Substitutions in an antibody Fv modelled against an OsmC family protein

The starting design is an antibody Fv whose heavy and light chains sit together over a patch of strands, loops and a helix on an OsmC family protein. Nothing here is measured: structures and binding effects all come from computation.

Target sequence: MIKIELERVDGDYGFEAKDANGHTVRLDTSVEGGGTNFGVRPMQMLLMGLGGCSGIDIVSILKKQRQTIEGFSMKIEGEREAGKEPSIWKNVTIVFELTGNIDPDKAKRACELSMDKYCSVAETLRRAGGELKWEVRVNQLTIDNKQ

Starting design: VH: QVQLQQSDAELVKPGASVKISCKASGYTFTKFWMHWAKQKPEQGLEWIGYINPRTGDTKYNEKFKGKATLTADKSSSTAYMQLNSLTSEDSAVYFCKRALSGHWGQGTTLTVSS VL: DIQMTQSPASLSVSVGETVTITCRASENIGTNLAWYQQKQGKSPQLLVYAASYLVDGVPSRFSGSGSGTQYSLKINSLQSEDFGSYYCQHVDDDSYTFGGGTRLEIK

Structure prediction before any mutation:
């Protein structure tokens, strides 16, 4: 059983969350909604989890394939569903940017395996009704998951 | 624009030490490894080592262990290579290079002469 | 300790000819190989990574091939701007060994 503890620590809506090992994350609402810019918006944390989960998978897969990653970053964009409350992530796009001596076909396959099979956050978002798309860039060469 | 600006050419005597700098701009310094290479005038590249500027971790070509020391200063976005106990065999052009991506410094010429 | 043996050491060719430069690794390195071009007085430039993938902006007359222990860089229809030195490099977490280089001279 995984346990997470939260405590309100800043203003009306600022929370600090802790895992069992003492790692912390700060959460808040928007300034327009009464927050103080203390932390991450809760819905945005789902996208941070997507990047973390898929990024870890991709590093693990590429290391097993003897690919050398000398740089790795991700950019995620999300759109909420319109006209509903509560609204979910409707469309999410993630761009994986890899630098190193990495075979682009292996990079594409690692992203496919993570996003389609191993990443529990990706699966959770899809089961909630979200559509996930991705592309990977290797040394700035674009490779995507289209048709 | 990614730039790697290396320090000026050095003329030094045998037995001395030198510290060559590589100042990075146009990108986040800590996101990529920094490599160093040696090139003698008669052609030929040798890999010296790399540093991960985020963690300070280094890896050296066995040939250069004890000869070269790699460091990085996050606050100035500058990588350094110190070469010790210089001999005429150390006379070469030295390059820094950001990861595999093809961004190289302009080279620093070291001349070791008595 | 991977050794990279590159040949030929030098080559004189005319514009329009096809050139092949080879690189042999002392053991199987898969696709852990890059190719560089260095023009006189300049820093090297990456041409090919993962043995066969061209960097953006590299002319399509360049191609890399090979796996295991034998690798080649081919230049079809050589142009005057292609002269200079070429290097292969083993690229792995533990090893970044360069080949000895090939000087390509235009007749």
């Amino acid at each position: 059983m995984i346990k997470i503890e939260l405590e309100r620590v800043d203003g009306d809506y600022g929370f600090e969350a802790k895992d069992a090992n003492g790692h912390t994350v700060r959460l808040d609402t928007s300034v327009e909604g009464g927050g103080t810019n203390f932390g991450v918006r809760p819905m945005q944390m789902l996208l941070m989890g997507l990047g973390g989960c898929s990024g870890i998978d991709i590093v693990s897969i590429l290391k097993k394939q003897r690919q050398t990653i000398e740089g790795f970053s991700m950019k995620i964009e999300g759109e909420r569903e319109a006209g509903k409350e509560p609204s979910i992530w409707k469309n999410v796009t993630i761009v994986f940017e890899l630098t190193g001596n990495i075979d682009p076909d292996k990079a594409k396959r690692a992203c496919e395996l993570s996003m389609d099979k191993y990443c529990s956050v990706a699966e959770t978002l899809r089961r909630a009704g979200g559509e996930l798309k991705w592309e990977v860039r290797v040394n700035q060469l674009t490779i995507d998951n289209k048709q | 624009q990614v730039q790697l600006q290396q320090s000026d050419a050095e003329l030094v005597k045998p037995g001395a030490s030198v510290k060559i700098s590589c100042k990075a701009s146009g990108y986040t310094f800590t996101k990529f490894w920094m490599h160093w290479a040696k090139q003698k005038p008669e052609q030929g590249l040798e890999w010296i080592g790399y540093i991960n500027p985020r963690t300070g971790d280094t890896k050296y070509n066995e040939k250069f262990k004890g000869k070269a020391t790699l460091t990085a200063d996050k606050s100035s976005s500058t990588a350094y290579m110190q070469l010790n106990s210089l001999t005429s065999e150390d006379s070469a052009v030295y390059f820094c290079k950001r990861a595999l991506s093809g961004h190289w410094g302009q080279g620093t010429t070291l001349t070791v002469s008595s | 300790d991977i050794q990279m043996t590159q040949s030929p050491a030098s080559l004189s060719v005319s514009v329009g000819e096809t050139v092949t430069i080879t690189c042999r690794a002392s053991e199987n390195i898969g696709t852990n190989l890059a190719w560089y071009q260095q023009k006189q007085g300049k820093s090297p430039q990456l041409l090919v990574y993962a043995a066969s993938y061209l960097v953006d902006g590299v002319p399509s007359r360049f191609s890399g091939s090979g796996s295991g222990t034998q690798y080649s860089l081919k230049i079809n229809s050589l142009q005057s701007e292609d002269f200079g030195s070429y290097y292969c490099q083993h690229v792995d977490d533990d090893s970044y060994t360069f080949g000895g280089g090939t000087r390509l001279e235009i007749k």

Numbering runs sequentially along each chain, and residues not marked heavy or light belong to the target.

The heavy chain gathers around E70, on a target strand. Heavy W33, H35 and L100 hydrogen-bond to it and heavy A99 rests against it, while heavy F32 covers G71 and T99. The light chain meets the loop residue N101 through light T31, A50 and V91. Light Y49 and Y53 lie against P104 and its surroundings, and light D92 and D93 reach R66 and T68.

Each candidate is made from, and compared with, the best design so far, called the template.

The first candidate changes light A to H at position 34 and light V to N at position 91, and predicted affinity decreases sharply. Light A34 in CDR-L1 only grazes N101, while light V91 in CDR-L3 packs against it. The variant has no reliable pose, so its contacts are unknown, but larger or more polar groups may fit poorly beside N101.

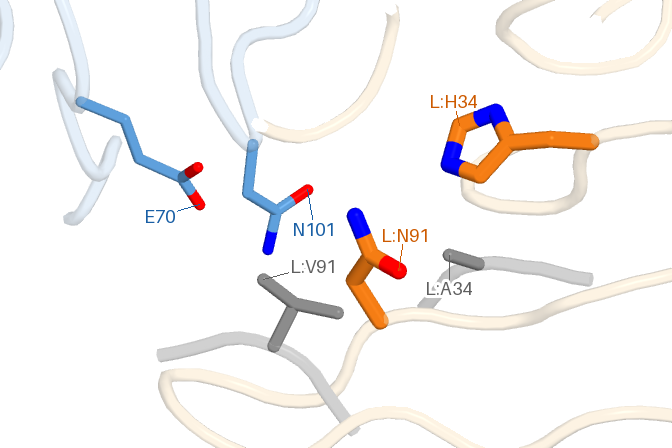
Light A34H and V91N are shown with target E70 and N101, with old side chains gray, new ones orange and target residues blue. These views use one predicted model apiece and draw its polar contacts as dashes; a bond that most other predictions lack is treated as absent in the text.

Heavy A to N at position 99, made alone, is predicted to be severely damaging. The alanine's methyl group in CDR-H3 lies against E70. No dependable pose emerges for asparagine, which plausibly crowds a glutamate already surrounded by binder residues.

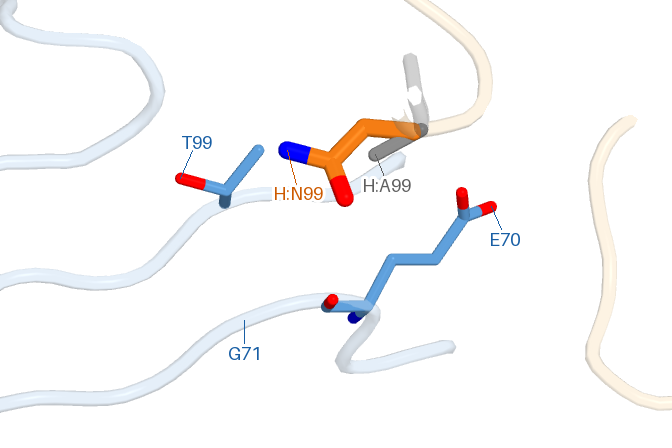
Heavy A99N is laid onto the earlier design's pose, with target E70, G71 and T99.

With heavy L to I at position 100 and light D to Y at position 92, predicted affinity is lower. Heavy L100 bonds to E70 through its backbone and packs on G100 and N101, and light D92 forms a salt bridge with R66. Isoleucine branches closer to the backbone, and tyrosine adds bulk while removing charge. Either could matter, and the new placement is uncertain.

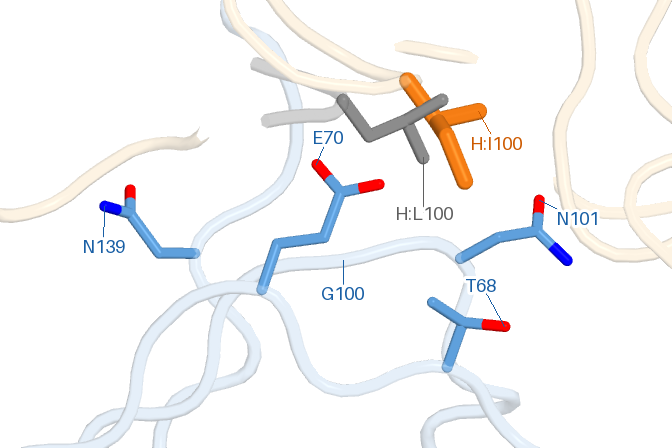
Heavy L100I is shown with target T68, E70, G100, N101 and N139.

The next candidate pairs light Y to L at position 49 with light D to N at position 92, and predicted affinity falls a long way. Light Y49, a framework residue, packs against P104, V138 and N139 and hydrogen-bonds to the V138 backbone. Leucine lacks both its ring and its hydroxyl, a likely cost, although light position 92 also loses its charge and the pose is unresolved.

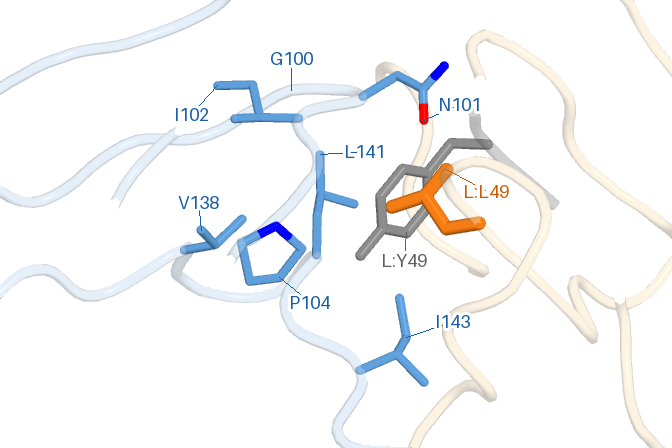
Light Y49L is shown with target G100, N101, I102, P104, V138, L141 and I143.

Heavy D to N at position 57 together with light D to E at position 93 is predicted to be advantageous. Heavy position 57 in CDR-H2 has no stable target contact in either form. Light E93 keeps the backbone hydrogen bond to T68, trades the side-chain bond there for packing, and forms a salt bridge with K63. Light Y96 also gains packing on E70. Glutamate's extra reach is an appealing explanation, though neither substitution is tested alone. Both enter the template.

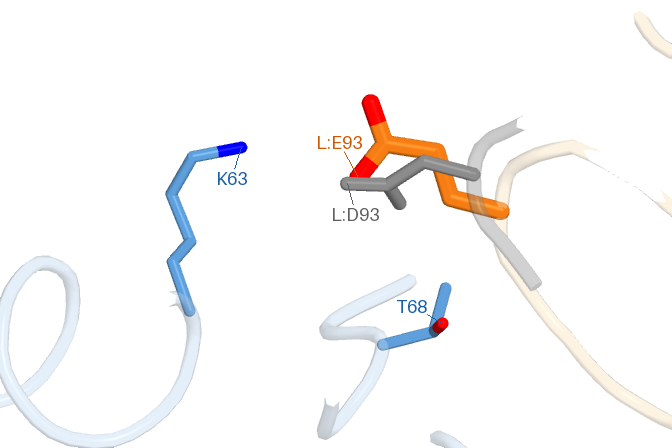
Light D93E is shown with target K63 and T68.

Predicted affinity decreases when heavy L to N at position 100 accompanies heavy G to V at position 102. The polar amide replaces a hydrophobic side chain lying on G100 and N101. Valine adds bulk and stiffness where glycine only brushes L141. The model cannot place this variant with confidence, and either change may be responsible.

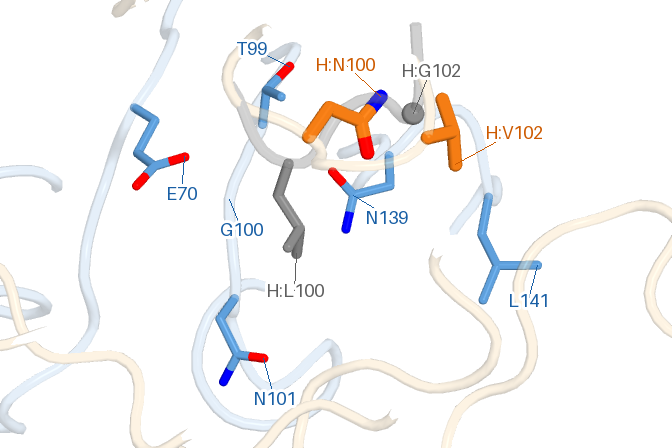
Heavy L100N and G102V are shown with target E70, T99, G100, N101, N139 and L141.

Light A to K at position 34, on its own, gives much lower predicted affinity and no trustworthy pose. A long, charged side chain replaces one that scarcely reaches N101. Taken with the earlier histidine candidate, this suggests there is little room here.

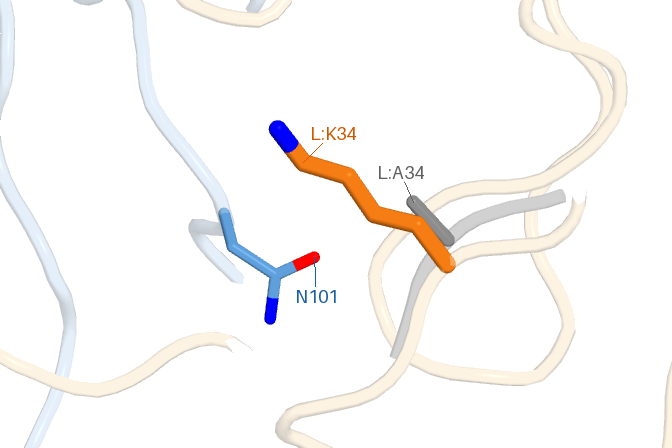
Light A34K is shown with target N101.

Combining heavy G to E at position 102 with light A to G at position 50 is predicted to be damaging. Heavy E102 finds no lasting target contact. Light G50 in CDR-L2 retains the backbone bond to N101 but, lacking a methyl group, no longer packs on D103. The salt bridge from light D92 to R66 also disappears. The lost packing may contribute, as may the added negative charge.

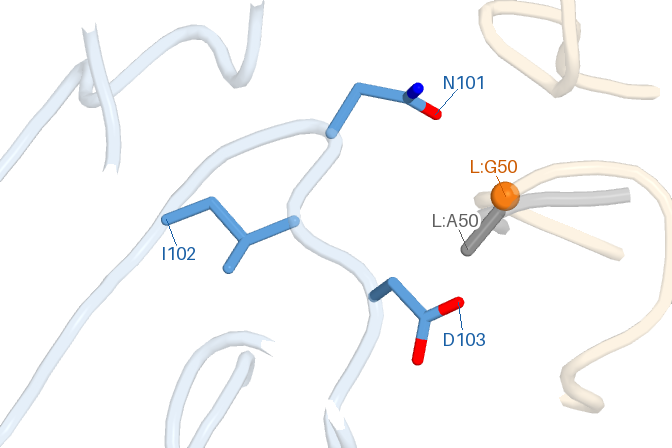
Light A50G is shown with target N101, I102 and D103.

For heavy S to T at position 101 with light V to E at position 55, predicted affinity decreases steeply. In the template, heavy S101 packs on L141 and light V55 on T142. Threonine adds a branch and glutamate puts charge at a nonpolar contact, but without a credible pose these remain possible explanations only.

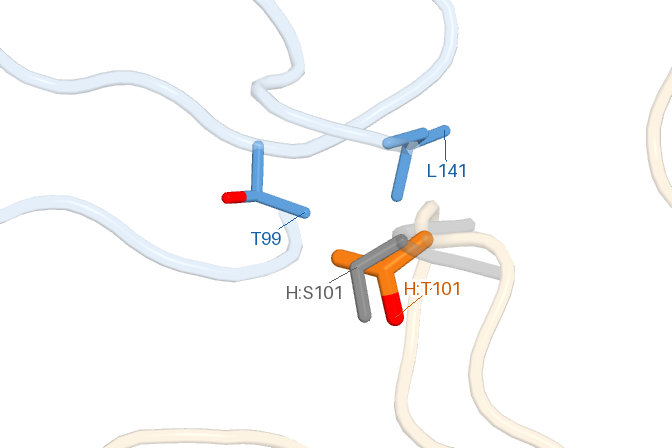
Heavy S101T is laid onto the earlier design's pose, with target T99 and L141.

Heavy S to L at position 101 plus light T to Y at position 31 leaves predicted affinity far lower. Both side chains grow, one beside L141 and the other where the light backbone bonds to N101. Extra bulk could disturb either contact, though the variant's position is undetermined.

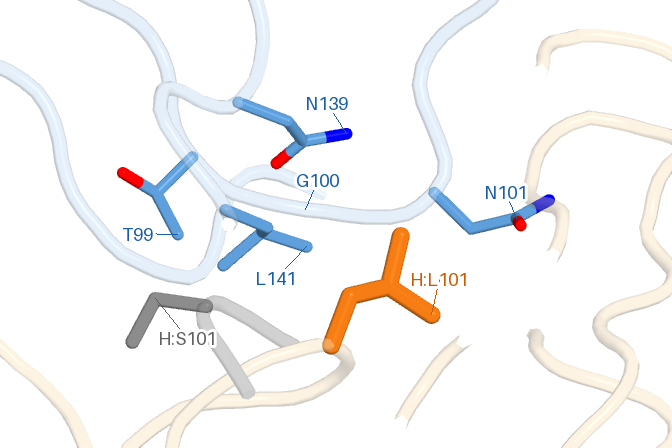
Heavy S101L is laid onto the earlier design's pose, with target T99, G100, N101, N139 and L141.

Heavy S to V at position 101 with light N to H at position 32 is predicted to be very damaging. Light N32 hydrogen-bonds to the R66 backbone, a geometry that histidine may not reproduce. Again no firm pose is found. These replacements of heavy S101 all point toward a need for a small residue, but each comes with a second substitution.

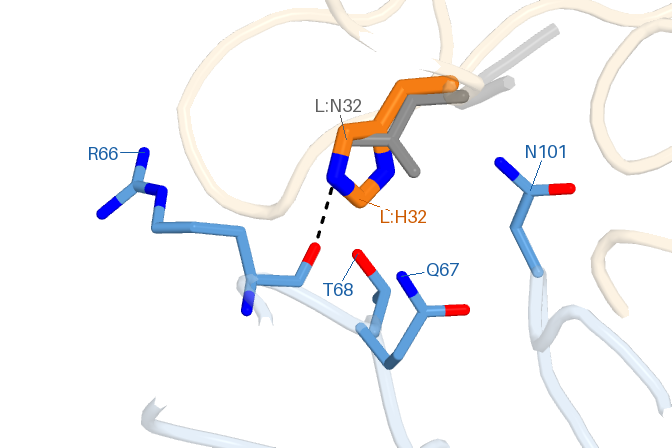
Light N32H is shown with target R66, Q67, T68 and N101.

When light V to H at position 91 joins light Y to T at position 96, predicted affinity drops heavily. Light V91 packs on N101, and light Y96 both packs on and hydrogen-bonds to E70. Threonine is probably too short to do the same, and histidine may crowd N101. The uncertain pose cannot distinguish these ideas.

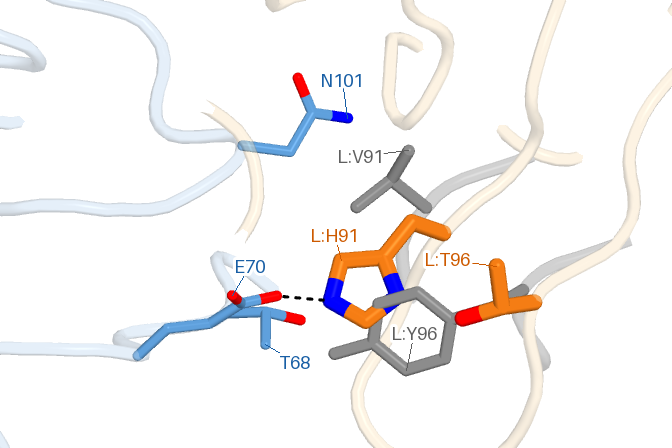
Light V91H and Y96T are shown with target T68, E70 and N101.

With light D to S at position 92 alone, predicted affinity increases. Serine gives up the R66 salt bridge and makes only glancing contact with T68, while light N32 gains a hydrogen bond to N101. Perhaps the smaller side chain lets neighbouring loops settle. The salt bridge is evidently dispensable in the model, so its loss is a weak explanation for the earlier tyrosine and asparagine candidates. Light S92 joins the template.

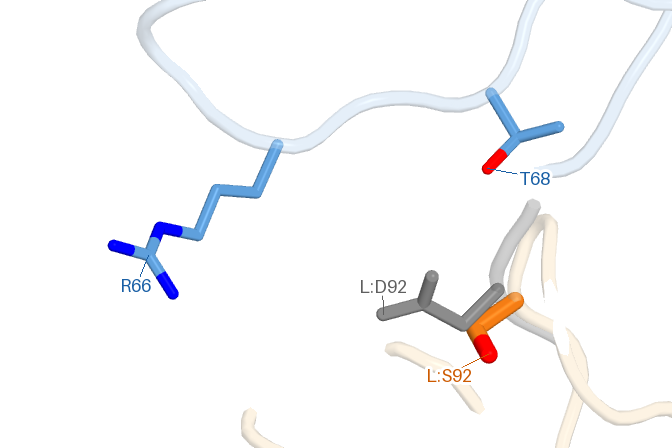
Light D92S is shown with target R66 and T68.

Heavy R to F at position 54 with heavy G to N at position 102 gives higher predicted affinity. Neither position contacts the target consistently, before or after. Heavy S101 loses its hydrogen bond and packing with N139, and light N32 loses its bond to N101, so the contacts do not explain the gain. The result does suggest that heavy position 102 need not be glycine. Both substitutions are kept.

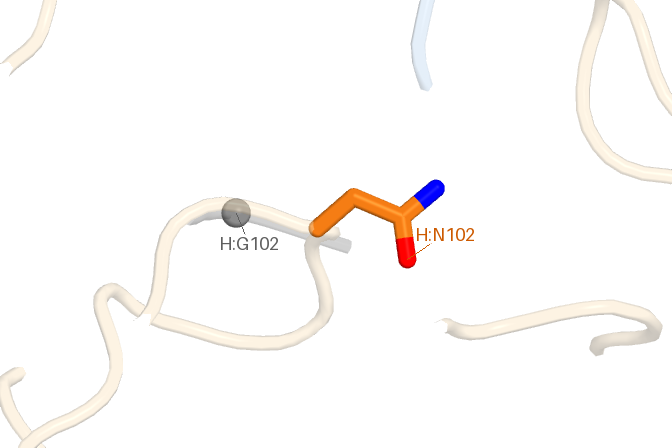
Heavy G102N is shown with the old binder laid onto the new pose, with no target residue close enough to be drawn.

This candidate is the best overall, carrying heavy R54F, D57N and G102N and light D92S and D93E. Its predicted affinity is far higher than the starting design's, and its interface is modelled with moderate confidence.

Final design: VH: QVQLQQSDAELVKPGASVKISCKASGYTFTKFWMHWAKQKPEQGLEWIGYINPFTGNTKYNEKFKGKATLTADKSSSTAYMQLNSLTSEDSAVYFCKRALSNHWGQGTTLTVSS VL: DIQMTQSPASLSVSVGETVTITCRASENIGTNLAWYQQKQGKSPQLLVYAASYLVDGVPSRFSGSGSGTQYSLKINSLQSEDFGSYYCQHVSEDSYTFGGGTRLEIK

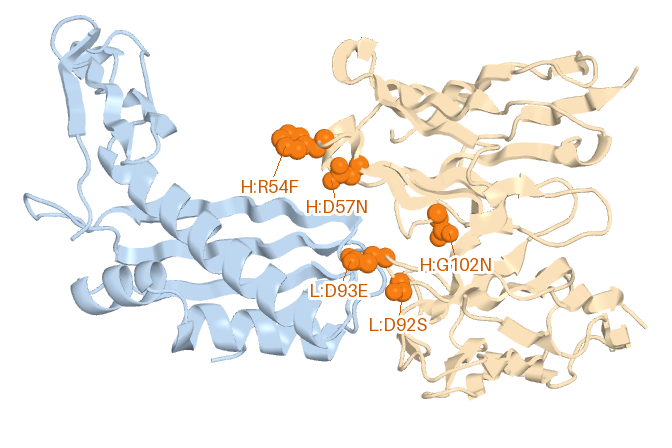
The whole final complex is shown with the target pale blue, the binder pale orange and side chains that differ from the start as orange spheres.

The predictions favor a binder that holds E70 and N101 closely. E70 takes aromatic, hydrogen-bonding partners at heavy W33, heavy H35 and light Y96, along with the backbone of heavy L100. N101 takes backbone bonds from light T31 and A50 and hydrophobic packing from heavy L100 and light V91. Aromatic rings at heavy F32, light Y49 and light Y53 cover T99, P104 and their neighbours, and light N32 bonds to the R66 backbone.

Near T68, the predictions favor a small, neutral serine at light 92 and probably glutamate at light 93, although its K63 salt bridge is not among the final contacts. They argue against larger polar residues at heavy 99 and light 34, where single substitutions support keeping alanine. Less firmly, because the evidence comes from paired changes, they discourage enlarging heavy S101, replacing heavy L100 or light V91, and removing the rings of light Y49 and Y96.